Reading a Nanobody Interface on an EVE Domain, One Substitution at a Time

Our target is an EVE domain-containing protein from bacteria; the chain shown may be one domain of a longer protein. EVE domains belong to a wider group of folds known for recognising modified bases in nucleic acids.

Target sequence: MTNYWLFQGNPKYYRILDAIRDLDTIPWRVTRYSKDIAVGDGVLVWMAGEKAGIYAIAEVAEPVQALTELADKDYWLDPSKAGSKLHVKIRCLRRLLGQPLRRSELLYDRVLSNLPVIRAPGINYKITLEEWQRVHQLKG

The binder is a nanobody, a single antibody domain that meets its target mainly through three loops, CDR1, CDR2 and CDR3. We number residues sequentially along each chain, not by an antibody scheme.

Starting binder sequence: DVQLQASGGGSVQAGGSLRLSCVASQNISNFYTLGWYRQVPGSQRERVALISGSSLDYAGSVEGRFTISRDNAKNSIYLQMNNLKPEDSAVYYCRAFGPQAYWGQGTQVTVSS

This is the structural model for those sequences.
């Protein structure tokens, strides 16, 4: 059974768009769901801030693990926030950098207006299959 | 509902070749990512090769030796594995990923030195 997630990054602290463009895999902090996230699960990549929205469709590429060295260290604007805590590597399968699904349009979508990232701060969110499928309907 | 049936595994000596096939019960054109994963006992599945649109992606350990391809008319995905090594021994799974995601049944590949 495949689970679906949404992972939020904050561009004040991490060069998320450059990471999506440049990296094969991105180590993402895991603060919740460490026992449930599995290789092959789907991940929507959310950027916070003024241009908030979904900027990539990804998969979990490697298991959740404590990483002692991060390949994306140079993408952190504040390296102290990279940390040595649990991470999961995700691989972007579709990069939406030119045509993201912006929060402003998602607020009016019947399904995606309910995404938990819109209403609550956090890093890792579990989403529904319906929400996952809706993103795919909008991006074709 | 989509079923994925993998075949073509077996035993081979190092340096040999195998060709894995995966036949889907319905249109694979509905998925934007198709591919192969493998699992060694005691580990989670790991990516081997993916097709996403026109892009091909290989794990570093297999690049240059394995070739993924697809035939939409036959609803099939293939993995040509050349110059096999004992480290390639695993159960291989095909994957169809998109608005829904499916795993195929595994097929065992065993490479003896």
């Amino acid at each position: 059974m495949t689970n679906y997630w949404l992972f939020q990054g904050n561009p004040k602290y991490y060069r998320i768009l450059d990471a999506i463009r440049d990296l094969d895999t991105i180590p993402w902090r895991v603060t919740r769901y460490s026992k449930d996230i599995a290789v092959g699960d789907g991940v929507l990549v959310w950027m916070a801030g003024e241009k908030a929205g979904i900027y990539a469709i990804a998969e979990v590429a490697e298991p959740v693990q404590a990483l002692t060295e991060l390949a994306d260290k140079d993408y952190w604007l504040d390296p102290s926030k990279a940390g040595s805590k649990l991470h999961v590597k995700i691989r972007c399968l579709r990069r939406l950098l030119g045509q993201p699904l912006r929060r402003s349009e998602l607020l009016y979508d019947r399904v995606l207006s309910n995404l938990p990232v819109i209403r609550a701060p956090g890093i890792n969110y579990k989403i529904t299959l319906e929400e996952w499928q809706r993103v795919h309907q909008l991006k074709g | 509902d989509v079923q994925l049936q993998a075949s073509g595994g077996g035993s081979v000596q190092a340096g040999g070749s195998l060709r894995l096939s995966c036949v889907a019960s319905q249109n694979i054109s509905n998925f934007y990512t198709l591919g192969w994963y493998r699992q060694v006992p005691g580990s989670q599945r790991e990516r081997v090769a993916l097709i996403s649109g026109s892009s091909l992606d290989y794990a570093g350990s297999v690049e240059g030796r394995f070739t993924i391809s697809r035939d939409n008319a036959k609803n099939s995905i293939y993995l040509q594995m050349n110059n096999l090594k004992p480290e390639d021994s695993a159960v291989y799974y095909c994957r169809a990923f998109g608005p829904q995601a499916y795993w195929g049944q595994g097929t065992q590949v065993t490479v003896s030195s």

The structures and the effects on binding described here are all computed from models, and none has been tested at the bench.

The site on the target is mixed. One helix supplies Trp132, Gln133, His136 and Gln137. Neighbouring strands supply Leu93, flanked by Arg91 and Arg94, together with Gly40 and Glu59. Asp24 and Glu62 add negative charge from nearby loops. A binder therefore meets greasy surface, aromatic surface and both signs of charge within a small area. In the starting model, the binder's CDR3 faces Trp132 and His136, its Tyr32 in CDR1 reaches Leu93, Arg94 and His136, and its Asp57 in CDR2 pairs with Arg91.

The first mutant is F97I. If F97I is engineered into this binder, the target is expected to find it a much looser partner, so the working design stays as it is. Phe97 sits in CDR3 and lies against the target's Gly42, Leu93 and Trp132. With isoleucine there, the model no longer settles on a placement we can trust, so there are no new contacts to read. Isoleucine is hydrophobic too, so a loss of greasy character cannot be the reason, and the contacts do not explain so large a fall.

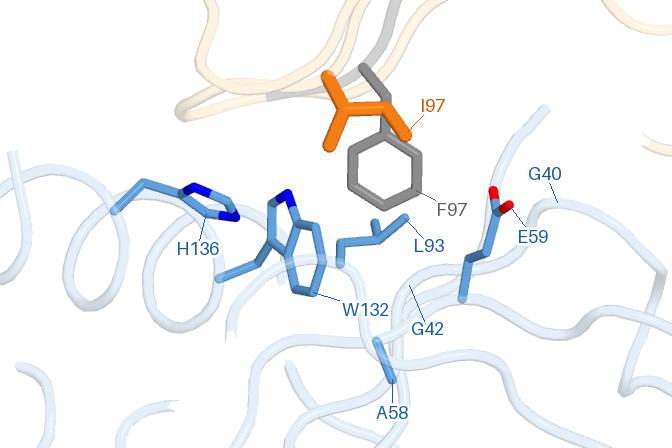
The F97I substitution, with the old side chain in gray, the new one in orange and target residues including Gly42, Leu93 and Trp132 in blue. These views use one predicted model apiece and draw its polar contacts as dashes; the discussion ignores those that don't recur across predictions.

Next comes P99S, also in CDR3. The P99S variant of the binder is predicted to engage the target far less strongly than the working design, which is kept. Pro99 touches the target's His136. Once serine replaces it, the modelled complex again has no reliable arrangement. The loss of one modest contact seems too small to account for this, and the cause stays open.

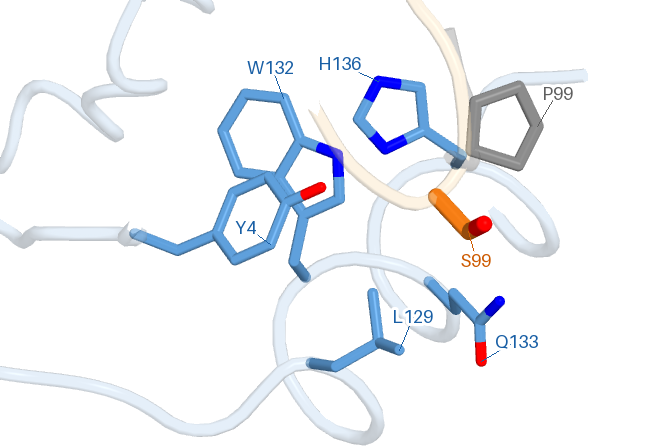
The P99S substitution, with the variant laid onto the earlier design's pose, near target residues Trp132, Gln133 and His136.

The third mutant is a pair, Y32E + A101G. Against the working design, Y32E + A101G is predicted to leave a far poorer binder, and neither substitution is carried forward. Tyr32 in CDR1 lies against the target's Leu93, Arg94 and His136 and hydrogen-bonds to His136, while Ala101 in CDR3 touches Thr2. The mutant gives no dependable pose. One likely factor is that glutamate puts a charge where tyrosine had offered an aromatic ring to Leu93, but the pair cannot be separated.

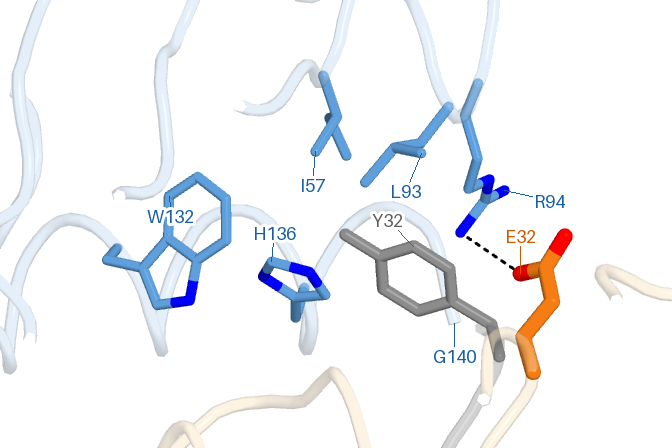
The Y32E substitution, with target residues including Leu93, Arg94 and His136.

Now S52Y, in CDR2. If S52Y is engineered into this binder, the target is predicted to find it a tighter partner, and tyrosine enters the working design. Ser52 makes only slight contact with the target's Leu93. Tyr52 hydrogen-bonds to Asp24 and lies against Arg91. Some framework contacts disappear, including the hydrogen bond from the binder's Tyr37 to Glu59. The gain probably comes from size: tyrosine covers target surface that serine is too small to reach.

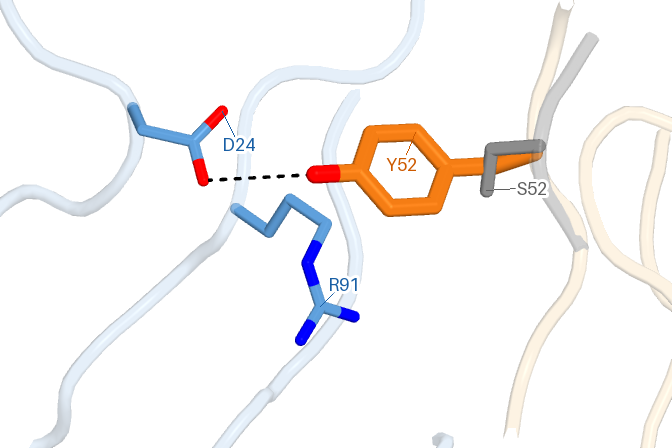
The S52Y substitution, with the old binder laid onto the new pose, beside target residues Asp24 and Arg91.

We return to position 97 with F97L. The F97L variant is predicted to engage the target less strongly than the working design does, so phenylalanine stays. In the current model, Phe97 touches the target's Gly42, Glu59, Leu93 and Trp132; Leu97 keeps only Glu59. The binder's Ala101 gains a backbone hydrogen bond to Tyr4. The smaller side chain's loss of Trp132 and Leu93 is a reasonable explanation for the drop.

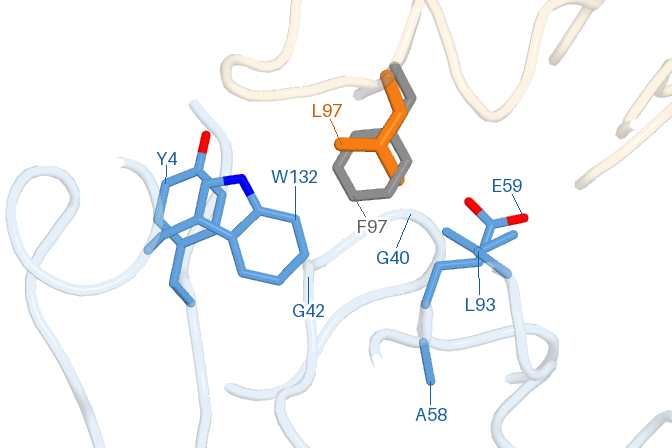
The F97L substitution, with target residues including Glu59, Leu93 and Trp132.

The next mutant is Y32L + P99F. Against the working design, Y32L + P99F is predicted to leave a better binder, and both substitutions are carried forward. Tyr32 had hydrogen bonds to the target's Arg94 and His136; Leu32 gives these up but still lies against Leu93 and His136. Phe99 trades proline's contacts with Trp132 and His136 for Gln133 and Gln137. Elsewhere, the binder's Arg95 forms a salt bridge with Glu59. Leucine plausibly suits Leu93 because both are hydrophobic, but we cannot divide the credit between the two substitutions.

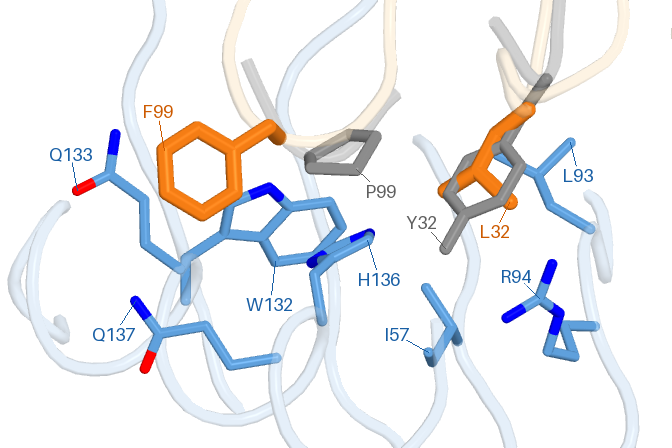
The Y32L + P99F substitutions, with target residues including Leu93, His136, Gln133 and Gln137.

F97L now reappears with a partner, as T33S + F97L. If T33S + F97L is engineered into this binder, the target is expected to find it a tighter partner, and both join the working design. Ser33, in CDR1, keeps threonine's contact with the target's Leu93 and adds a hydrogen bond to Glu59. Leu97 narrows its contacts to Trp132, and the binder's Arg47 gains a salt bridge with Glu62. Leucine holds on to Trp132 this time, which may be why it is now tolerated. Both its partner and its surroundings differ from before, so we cannot say which matters.

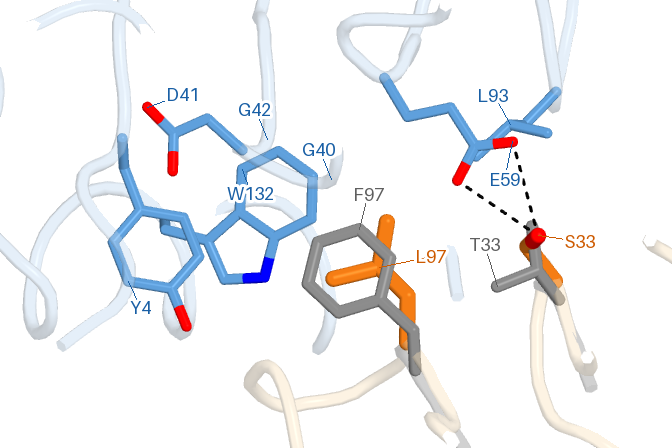
The T33S + F97L substitutions, with target residues including Glu59, Leu93 and Trp132.

Consider Y52D + A101V. The Y52D + A101V variant is predicted to engage the target less strongly than the working design, which is retained. Tyr52 bonds to the target's Asp24 and lies against Asp24, Arg91 and Leu93. Asp52 forms a salt bridge with Arg91 but loses Asp24. Val101 keeps alanine's contacts and adds Tyr4. A second negative charge near Asp24 is probably unwelcome, though the valine may also contribute.

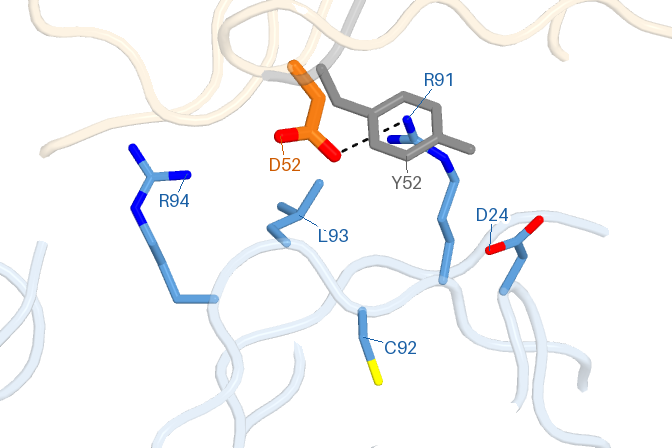
The Y52D substitution, with target residues including Asp24, Arg91 and Leu93.

The following mutant is R95K + L97W. Against the working design, R95K + L97W is predicted to leave a far poorer binder, and it is set aside. Lys95 keeps every contact Arg95 had, including the salt bridge with the target's Glu59. Trp97 even gains contacts, with Tyr4, Asp41, Gly42 and Glu59. Meanwhile the binder loses Ser33's bond to Glu59, Arg47's salt bridge with Glu62 and Gly98's backbone bond to Trp132. The bulky tryptophan may disturb its neighbours, but the pair is not separated.

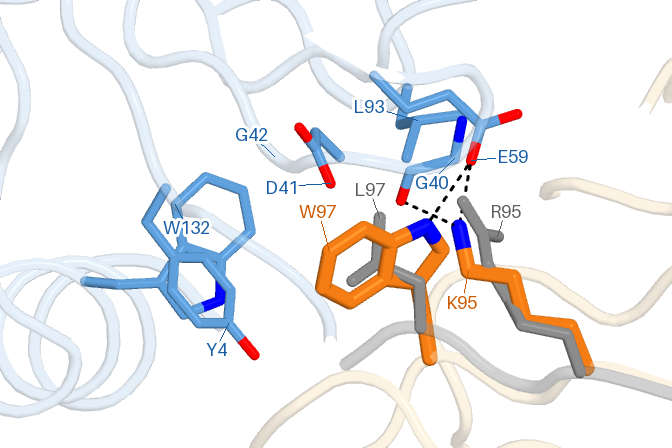
The R95K + L97W substitutions, with target residues including Gly40, Glu59 and Trp132.

Y52F + F99A trims two side chains at once. If Y52F + F99A is engineered into this binder, the target is predicted to find it an essentially unchanged partner, and the working design stands. Phe52 loses the hydrogen bond to the target's Asp24 but keeps Arg91 and Leu93. Ala99 keeps only His136, where Phe99 also touched Gln133 and Gln137. Neither loss seems costly, unless two opposite effects cancel.

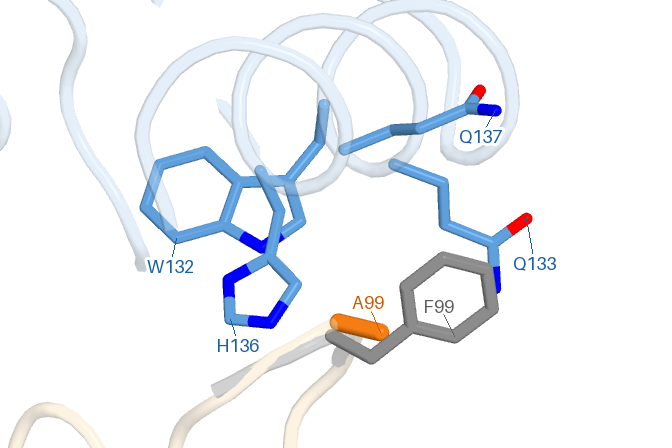
The F99A substitution, with target residues Trp132, Gln133, His136 and Gln137.

Next is L32E + L97W. The L32E + L97W variant is predicted to engage the target far less strongly than the working design, so both leucines remain. Glu32 forms a salt bridge with the target's Arg94, and Trp97 touches Gly42, Glu59, Leu93 and Trp132. Yet Ser33 loses both Glu59 and Leu93, and Arg47 loses Glu62. The new contacts evidently do not make up for the damage in the model, and we cannot tell which substitution does more of it.

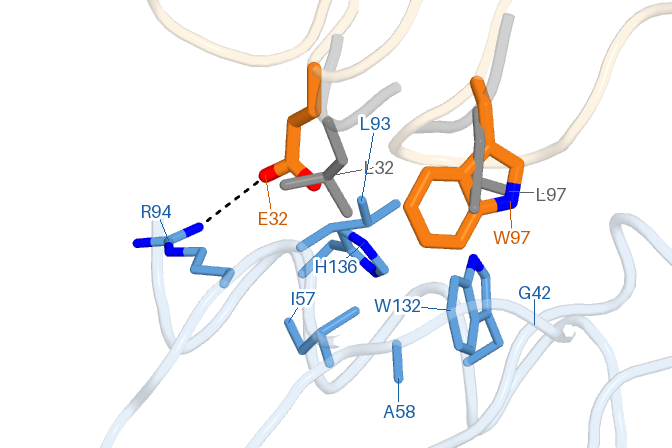
The L32E + L97W substitutions, with target residues including Leu93, Arg94 and Trp132.

F99Y is a single, gentle change. Against the working design, F99Y is predicted to leave an essentially unchanged binder, and phenylalanine is kept. Tyr99 holds the same contacts with the target's Gln133, His136 and Gln137 and adds a hydrogen bond to Gln137. That extra bond seems to be worth little here, perhaps because it costs the side chain its contacts with water.

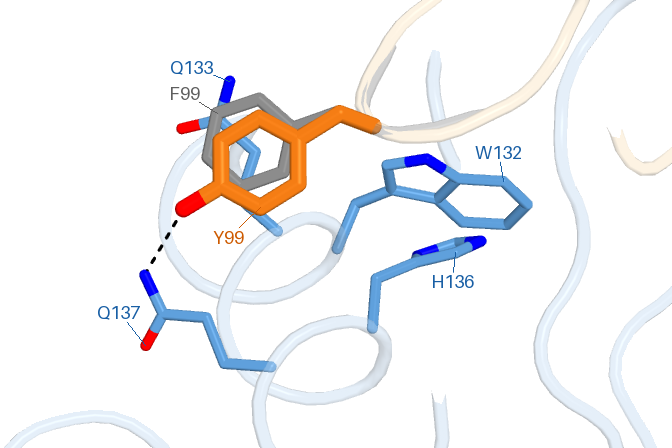
The F99Y substitution, with target residues Trp132, Gln133, His136 and Gln137.

Then L50Y + G98H. If L50Y + G98H is engineered into this binder, the target is expected to find it a looser partner, and the working design is unchanged. Leu50, in CDR2, has only faint contact with the target; Tyr50 hydrogen-bonds to Arg91 and lies against it. His98 keeps glycine's backbone bond to Trp132. However, Ser33 loses Leu93, and the binder's Tyr37 loses Val39 and Gly40. Larger side chains at these positions may shift their neighbours, but which one is responsible is unclear.

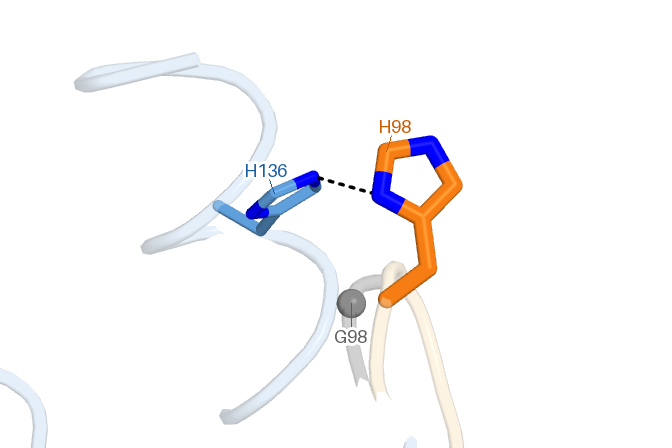
The G98H substitution, near the target's His136.

The next pair is Y52Q + L97I. The Y52Q + L97I variant is predicted to engage the target less strongly than the working design, which is kept. Gln52 hydrogen-bonds to the backbone of the target's Cys92 but loses Asp24, Arg91 and Leu93. Ile97 touches Leu93 and Trp132, while Ser33 loses Glu59 and Leu93. Glutamine has no aromatic ring to cover Arg91, a plausible part of the cost, though isoleucine may share the blame.

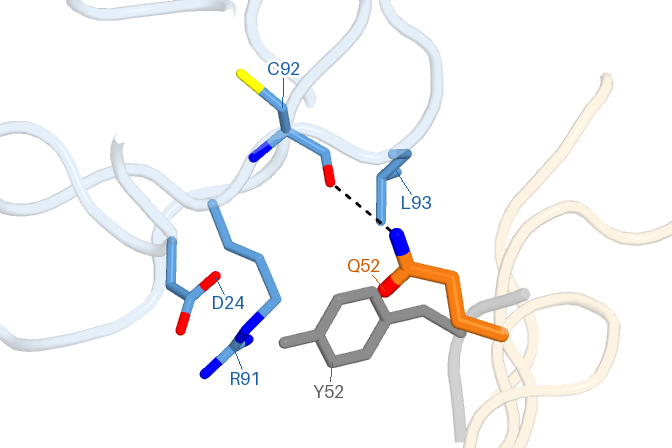
The Y52Q substitution, with target residues Asp24, Arg91, Cys92 and Leu93.

F99D puts a charge at the position just tried with tyrosine. Against the working design, F99D is predicted to leave an essentially unchanged binder, and phenylalanine again stays. Asp99 touches only the target's His136, and the binder's Gln100 loses its hydrogen bond to Gln133. That so different a side chain changes so little suggests that position 99 carries little of the predicted binding in this design.

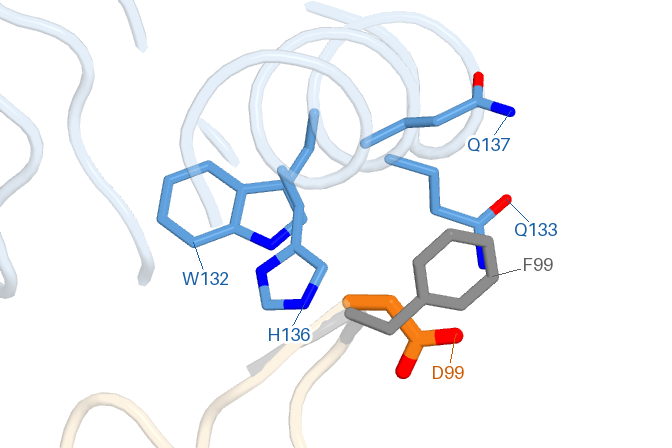
The F99D substitution, with target residues Trp132, Gln133, His136 and Gln137.

Finally, G98Y + F99P. If G98Y + F99P is engineered into this binder, the target is predicted to find it a looser partner, and neither substitution is adopted. Tyr98 finds no lasting contact with the target and loses glycine's backbone bond to Trp132; Pro99 makes a backbone bond to Trp132 instead. Leu32 loses Leu93, and Asp57 comes near Asp24, which has the same charge. A bulky side chain that gains no contact is a likely burden, but the proline cannot be ruled out.

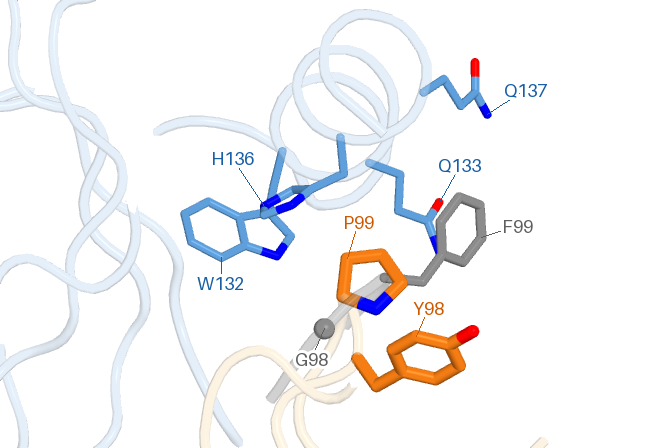
The G98Y + F99P substitutions, with target residues Trp132, Gln133, His136 and Gln137.

The best design overall is therefore the one carrying S52Y, Y32L, P99F, T33S and F97L. It is predicted to bind far better than the starting binder.

Final binder sequence: DVQLQASGGGSVQAGGSLRLSCVASQNISNFLSLGWYRQVPGSQRERVALIYGSSLDYAGSVEGRFTISRDNAKNSIYLQMNNLKPEDSAVYYCRALGFQAYWGQGTQVTVSS

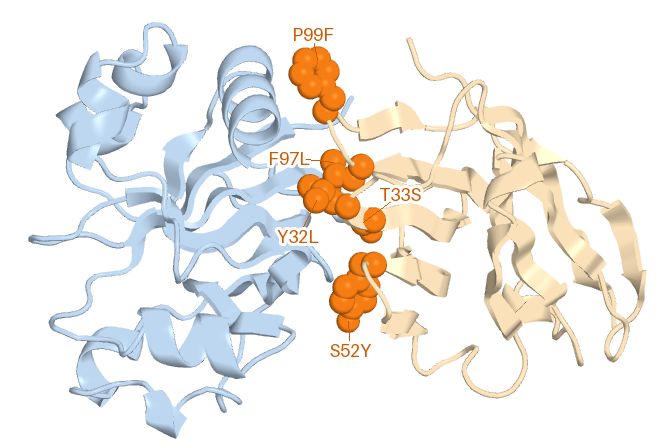
The whole final complex, with the target in pale blue, the binder in pale orange and the side chains that differ from the start as orange spheres.

What does this target want from a binder? The clearest lesson is at position 52, where the predictions favor an aromatic side chain against the target's Arg91 and Leu93. Tyrosine improves on serine by itself, and phenylalanine appears to serve about as well, while aspartate and glutamine both come with losses, each alongside another change. At position 32, the predictions favor leucine beside Leu93 and advise against glutamate, which appears in two heavily weakened mutants, though never alone.

Position 97 wants a hydrophobic side chain on Trp132, but its choice is delicate. Leucine does well only with Ser33 and the later surroundings; isoleucine and tryptophan accompany losses wherever they are tried. Position 98 is best left as glycine, since both larger replacements come in weakened pairs. Position 99 is forgiving in the later design, where alanine, tyrosine and aspartate all leave the prediction about level, yet serine does badly in the starting one.

Charge also needs matching. In the final model, the binder's Arg95 pairs with Glu59, Arg47 with Glu62 and Asp57 with Arg91; these pairings look worth keeping, although the mutants hardly test them. The broader caution is that a new hydrogen bond or salt bridge is no guarantee of a gain. Several mutants add one and are still predicted to bind no better, often while neighbouring contacts are lost.